The starting design was a 71-residue helical minibinder whose third and fourth helices lay against the target, a bacterial methylated-DNA--protein-cysteine methyltransferase. Every structure and effect on binding described here is a computed prediction, not a measurement.

Target sequence: MKFAYYKTDFDPDKTFIEIGYEKDFIKSIKLLDGISHKDEKSKISDKCFKELEEYFKGKRKKFTVKFKAHGTEFQEKCWKELLKIPYGQTKTYGQIAEEIKNPKAARAVGNANNKNPLWIIIPCHRVLGKNGSLTGYAGGLKIKEKLLKLEKENL

Starting design: SPIEEFSGGISNLEEAKEMQEAFSEYAREHGNELAAEDFEDLYDDFLEEGEDPEELYNAMMAMFKFEYAKQ

Structure prediction before any mutation:
Amino acid sequence: MKFAYYKTDFDPDKTFIEIGYEKDFIKSIKLLDGISHKDEKSKISDKCFKELEEYFKGKRKKFTVKFKAHGTEFQEKCWKELLKIPYGQTKTYGQIAEEIKNPKAARAVGNANNKNPLWIIIPCHRVLGKNGSLTGYAGGLKIKEKLLKLEKENL
Amino acid sequence: SPIEEFSGGISNLEEAKEMQEAFSEYAREHGNELAAEDFEDLYDDFLEEGEDPEELYNAMMAMFKFEYAKQ
């Protein structure tokens, strides 16, 4: 797997977007405070970053870059359901648990949400706790709030 | 499989750890390191956040059944 790094001003502390890819597939997207792999920018990583830039500007609602999210069968089922949440909309962890036919598994859905390998493309920021709370976001509550505000402002 | 051992639920930290260890061991015996680590992380988050044991139980059972139950 190869990695590419791009500067971002989306967050004051985490100033790098790391894009992990293999052949023609994006495999990971992370917001980080540093570089830990060799920077190997390519046509596919540049395309992914361009689409992310358009998203940050409120100009892109759907991604066209090819991607593969790898995890447990349960995690991949959860991420597939997350991908169905439209831009500017939200669901609760409990609603996702019901959609995977396990209504008692909201906490397991939250765990899978926090292990999302594809920041933004798999829209884990669109999943809320009960009563609309922002709990359970691995990227931090402020990042989740900022992403939701961006989407709401660009409907 | 360890599902039957824990079918009565869990009520305290000791039972929660026993369940997590059994599920992680089963996953490793079946070559699924990702699932084993996922059970461990779920337990560690439970300890850190001080959550309801019933929520942890339901989460571990849901994940395990999805991976290993054919029903």

Binder helix 3 presented acidic side chains to the target's R107 and K115, with binder D38 also hydrogen-bonding to target Q75 and N111. Helix 4 rested on target F74 and A108, and its E67 hydrogen-bonded to target T72 and the backbone of E73 and F74. Below, mutated residues are always the binder's, and the residues they touch are the target's.

## Trial 1

L34G removed a leucine lying against H70 and G71, and F66V shrank a side chain resting on E73, F74 and K77. Computed binding went up sharply, making this the current lead. G34 only grazed T72, while V66 kept all three neighbours. Binder L42 gained contact with R107 and binder A62 with N102, though binder D41 lost its packing on K115. Less bulk may have let the helices settle closer.

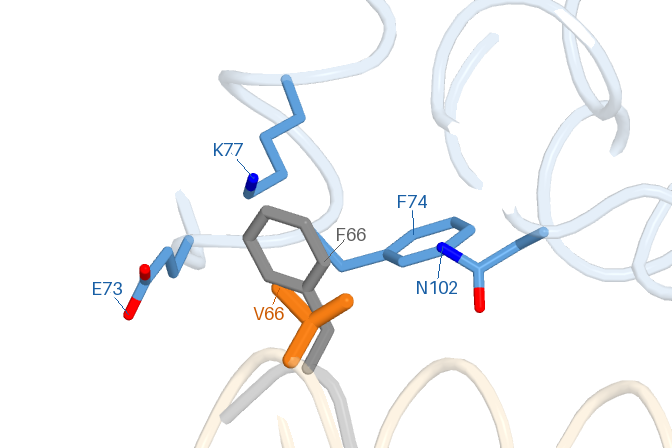
F66V near target E73, F74, K77 and N102, with the old side chain gray, the new one orange and target residues blue. In every panel, a dashed line is a polar contact in that particular model; a bond that most other predictions lack is treated as absent in the text.

## Trial 2

M63T replaced the methionine on F74 and A108, and V66K the valine on E73, F74 and K77. Computed binding went down steeply, and no reliable pose emerged. Both mutations brought polar groups to the greasy patch around F74, a plausible cause.

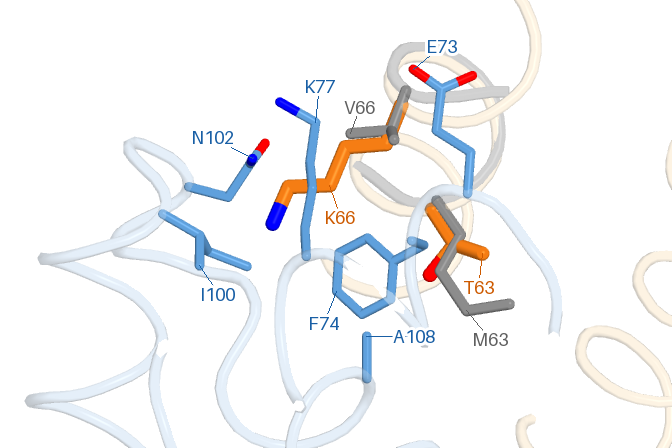
V66K and M63T overlaid on the earlier pose, near target E73, F74, K77 and A108.

## Trial 3

D41P removed a salt bridge to K115, L42I reshaped the contact with R107 and N111, and E67P replaced the glutamate bonded to T72, E73 and F74. The result was a large drop in computed binding, with the docking uncertain. Prolines can disrupt helices and cannot make those polar contacts, so L42I need not have been responsible.

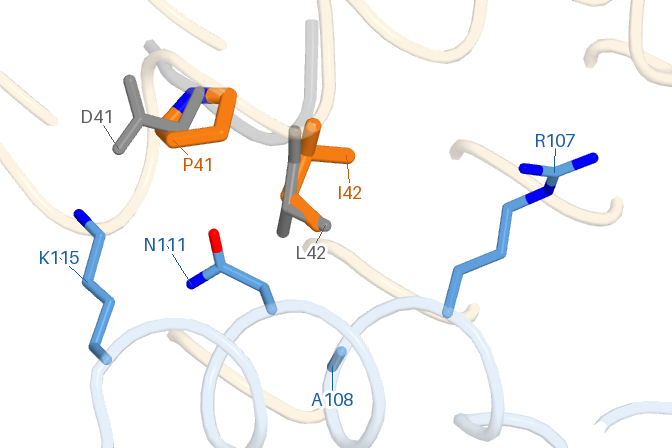
L42I and D41P overlaid on the earlier pose, near target R107, N111 and K115.

## Trial 4

N32F changed a loop residue that brushed T72. With it came L42D, at the leucine on R107 and N111, and A59Q, at the alanine against R107 and A108. Computed binding went far down, leaving no dependable model of the complex. Glutamine may have crowded the space that alanine filled, and aspartate gave up leucine's nonpolar surface.

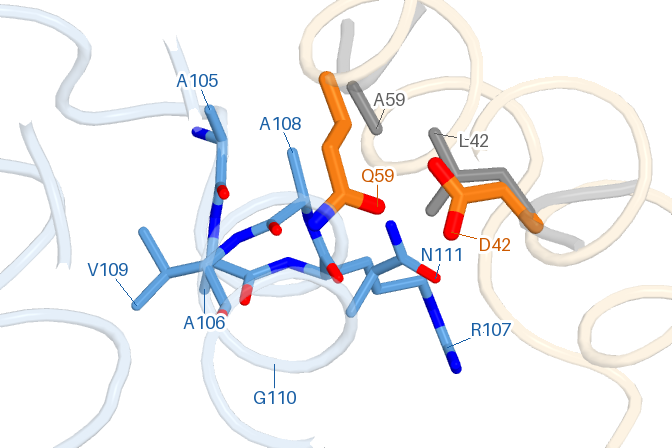
A59Q and L42D overlaid on the earlier pose, near target R107, A108 and N111.

## Trial 5

E49N and E55Q neutralized two glutamates that formed salt bridges with R107 in the current lead, while A59Y enlarged the alanine on R107 and A108. Down went computed binding, by a wide margin, and the binder could not be placed with confidence. Lost charge pairing or crowding at position 59 could each explain it.

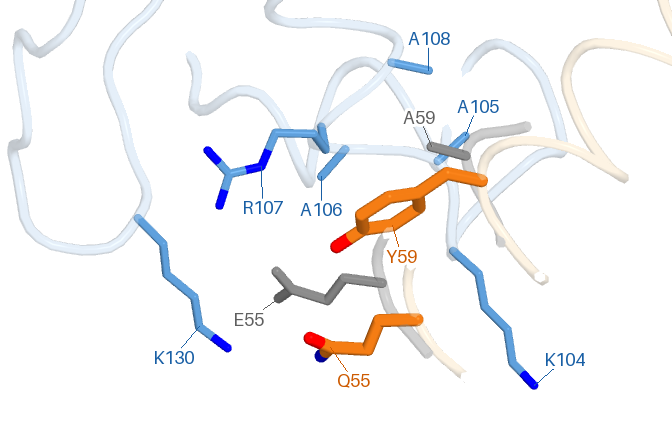
A59Y and E55Q near target K104, R107 and A108.

## Trial 6

E54A altered a residue with no lasting target contact, and E67D shortened the glutamate that held T72 and the backbone of E73 and F74. Computed binding went down. D67 kept the backbone hydrogen bonds but lost the bond to T72 and the packing on T72 and E73. Aspartate was probably too short, although E54A may have contributed.

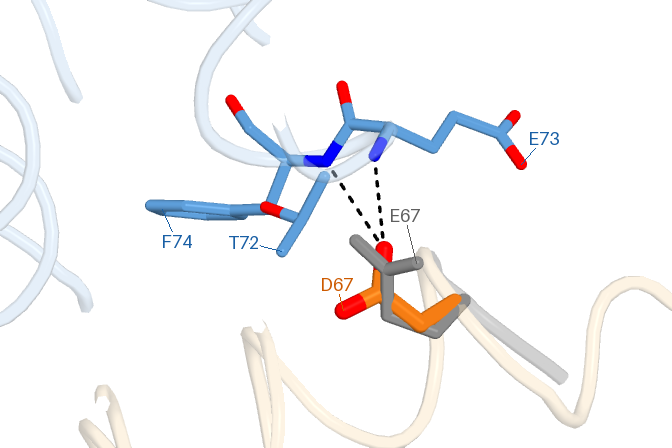
E67D near target T72, E73 and F74.

## Trial 7

G34A added a methyl group where glycine skimmed T72, L42K replaced the leucine on R107 and N111, and E67D again shortened the glutamate at T72, E73 and F74. This combination sent computed binding far down and gave no trustworthy pose. E67D had been compatible with docking in trial 6, so lysine beside the positive R107 was a likely additional burden.

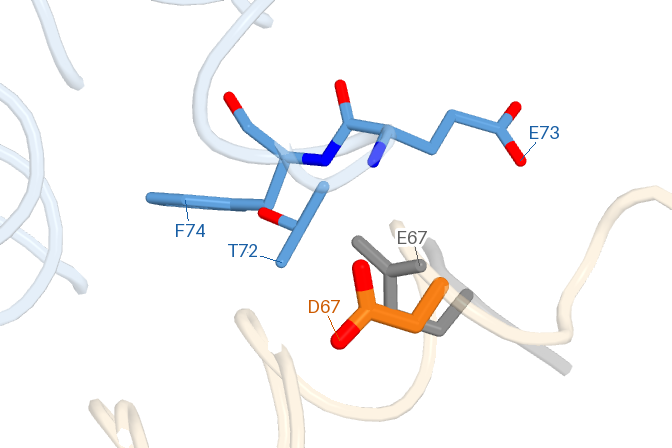
E67D overlaid on the earlier pose, near target T72, E73 and F74.

## Trial 8

E37P changed a residue just within reach of K115, D41L removed a salt bridge to that lysine, and M63A cut back the methionine on F74 and A108. Computed binding went down heavily, with the binding mode unresolved. A mid-helix proline, a missing charge pair and reduced hydrophobic cover were all possible causes.

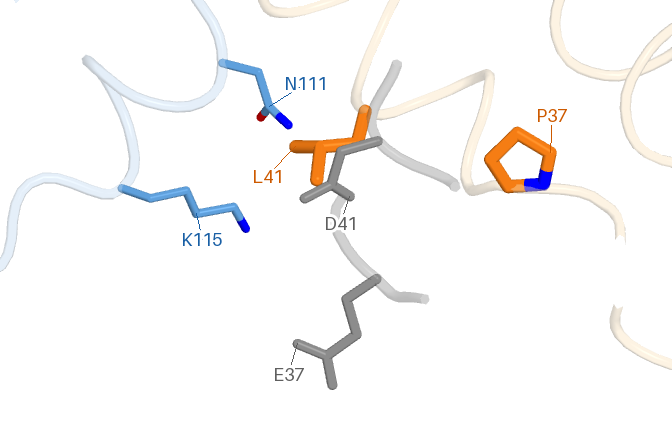
D41L and E37P near target N111 and K115.

## Trial 9

E37Q neutralized the glutamate at the fringe of K115, E51D shortened a loop residue then without a steady partner, and M63I replaced the methionine on F74 and A108. Computed binding went up, and all three mutations entered the current lead. Q37 remained marginal, D51 formed a salt bridge with R107, and I63 kept both contacts, while binder A62 lost touch with N102. The new charge pair or the less flexible isoleucine may have helped.

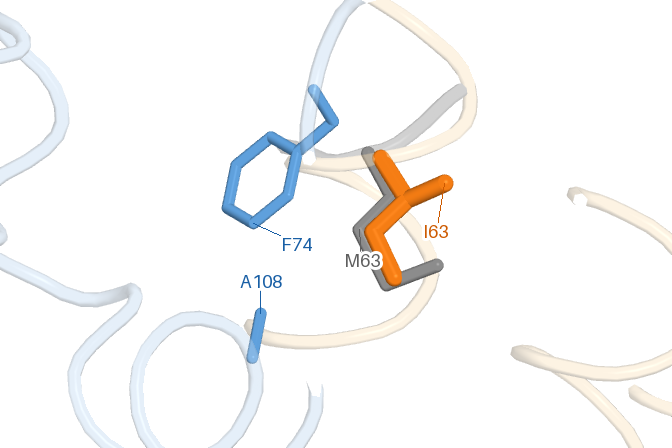
M63I near target F74 and A108.

## Trial 10

P53L, Y68F and A69E changed three residues with no persistent target contact. With these, computed binding went up, and the variant became the current lead. None of the new side chains engaged the target steadily either, though binder E67 no longer had its charge close to that of target E73. The contacts offered little explanation beyond this.

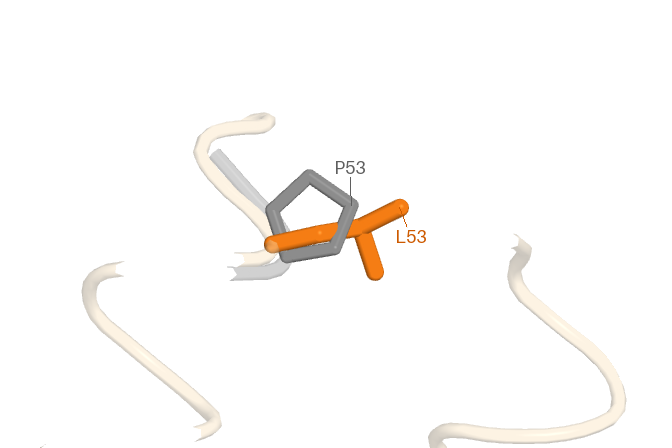
P53L, with no target residue close enough to be drawn.

## Trial 11

G34K lengthened the residue skimming T72, D38S replaced the aspartate bonded to Q75, N111 and K115, and N58E added charge against K104. The variant's computed binding went down. K34 reached G71 and E58 still lay on K104, but S38 made only faint contact with Q75 and N111. Losing two hydrogen-bond partners and a salt bridge seemed the likeliest cost.

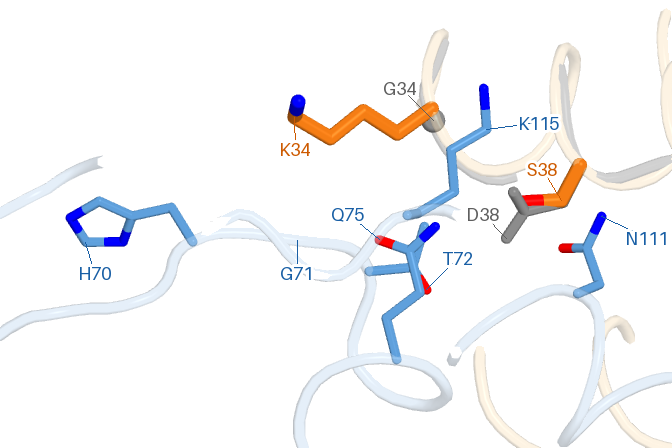
D38S and G34K near target G71, Q75, N111 and K115.

## Trial 12

E49Q changed a residue that by now lacked a steady contact, A62Y enlarged an alanine that was back against N102, and E67Q neutralized the glutamate at T72, E73 and F74. Computed binding went a long way down, and no convincing complex formed. Tyrosine may not have fitted, and an amide is a weaker acceptor for backbone NH groups than a carboxylate.

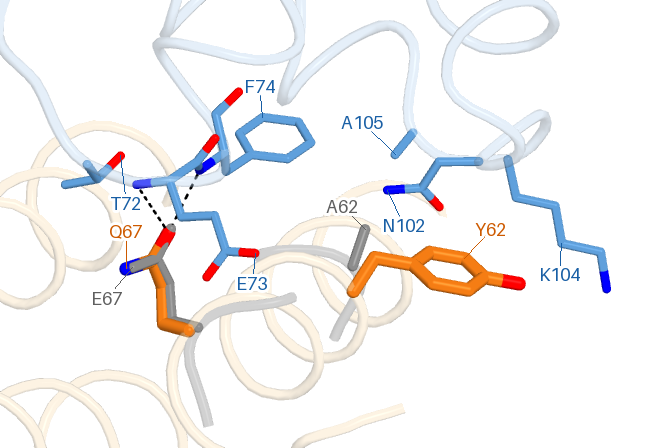
E67Q and A62Y near target T72, E73, F74 and N102.

## Trial 13

N32Q extended the loop residue brushing T72, and L42K again replaced the leucine on R107 and N111. Computed binding went down markedly, with the binder's position left in doubt. Since N32Q was a mild, peripheral change, repulsion between K42 and R107 was the more plausible reason, consistent with trial 7.

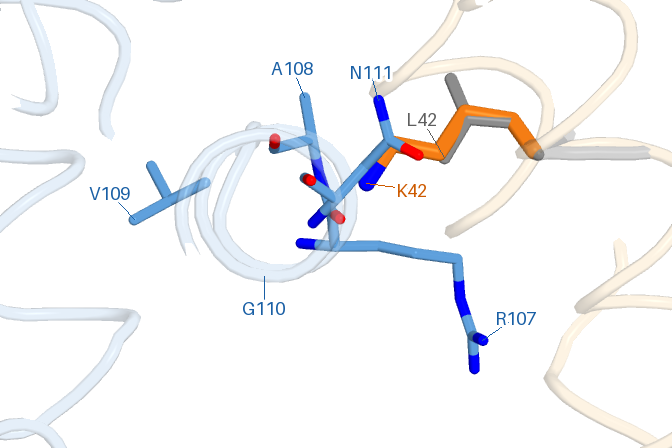
L42K overlaid on the earlier pose, near target R107 and N111.

## Trial 14

Q37Y enlarged the residue at the edge of K115, D38L replaced the aspartate linking Q75, N111 and K115, and N58D acidified the contact with K104. Together they took computed binding down substantially. Y37 found no steady partner, D58 stayed on K104, and binder E67 again approached the like charge of E73. L38 rested on T72 and Q75 but made none of aspartate's polar bonds, probably the main loss.

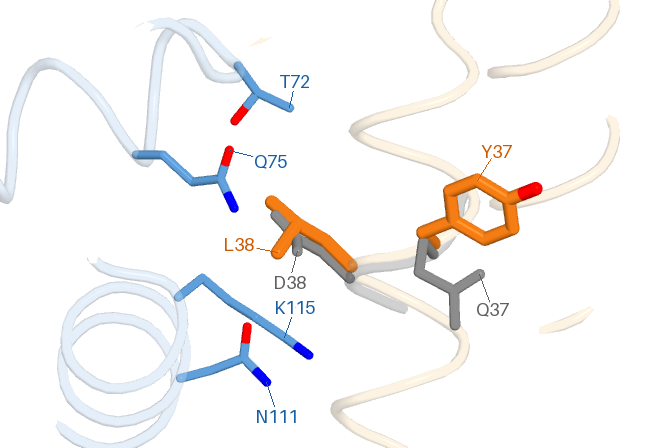
D38L and Q37Y near target T72, Q75, N111 and K115.

## Trial 15

L42V shortened the leucine on R107 and N111, and E55H replaced a glutamate paired with R107. Here computed binding went down. V42 reached only N111, and H55 scarcely met R107. Both mutations loosened the hold on that arginine, which likely accounted for the decline.

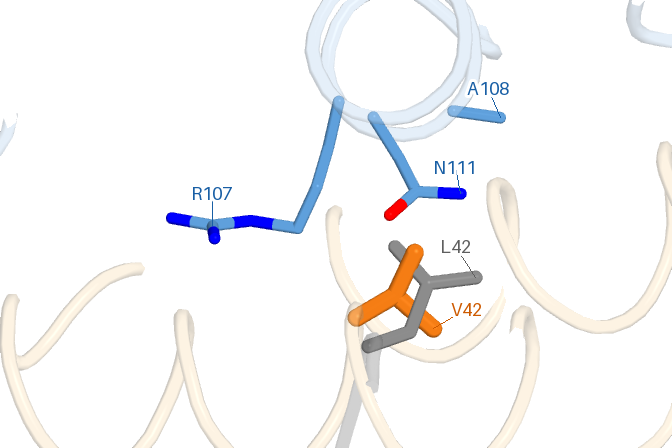
L42V near target R107, A108 and N111.

## Trial 16

E49Y changed a residue without a regular partner, E55K reversed the charge paired with R107, and I63V trimmed the isoleucine on F74 and A108. Computed binding went down strongly. Y49 picked up G136, but K55 put positive charge against R107, V63 lost A108, and binder L42 slipped off R107. Repulsion and thinner packing presumably outweighed the new contact.

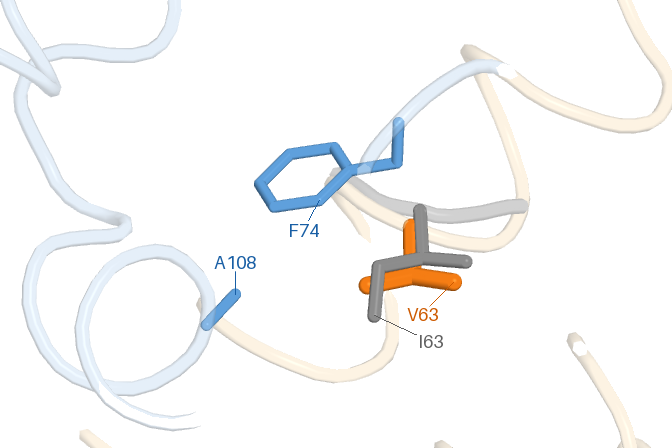
I63V near target F74 and A108.

## The final design and what the target wants

The best design was the lead from trial 10, with computed binding far above the start and a confidently modelled interface. It carried L34G, E37Q, E51D, P53L, M63I, F66V, Y68F and A69E.

Final design: SPIEEFSGGISNLEEAKEMQEAFSEYAREHGNEGAAQDFEDLYDDFLEEGDDLEELYNAMMAIFKVEFEKQ

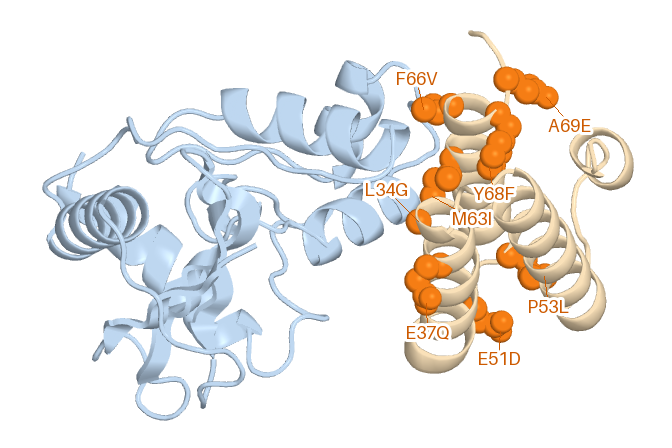
The final complex, with the target pale blue, the binder pale orange and side chains that differ from the start as orange spheres.

Every trial combined mutations, so preferences at single positions remain inferences. The predictions favored acidic binder residues at the polar sites: D38 for target Q75, N111 and K115, D41 for K115, E55 for R107, and a full-length E67 for T72 and the backbone of E73 and F74. The salt bridge from binder D51 did not persist in the final model.

Between these anchors, they favored nonpolar binder side chains of fitting size: leucine at 42 against target R107 and N111, isoleucine at 63 across F74 and A108, valine at 66 beside F74, and small alanines at 59 and 62. Binder N58 rested on target K104, and glycine served at binder position 34. The predictions argued against positive charge near target R107, polar groups on the face of F74, bulk at binder positions 59 and 62, and prolines within the contact segments of the helices.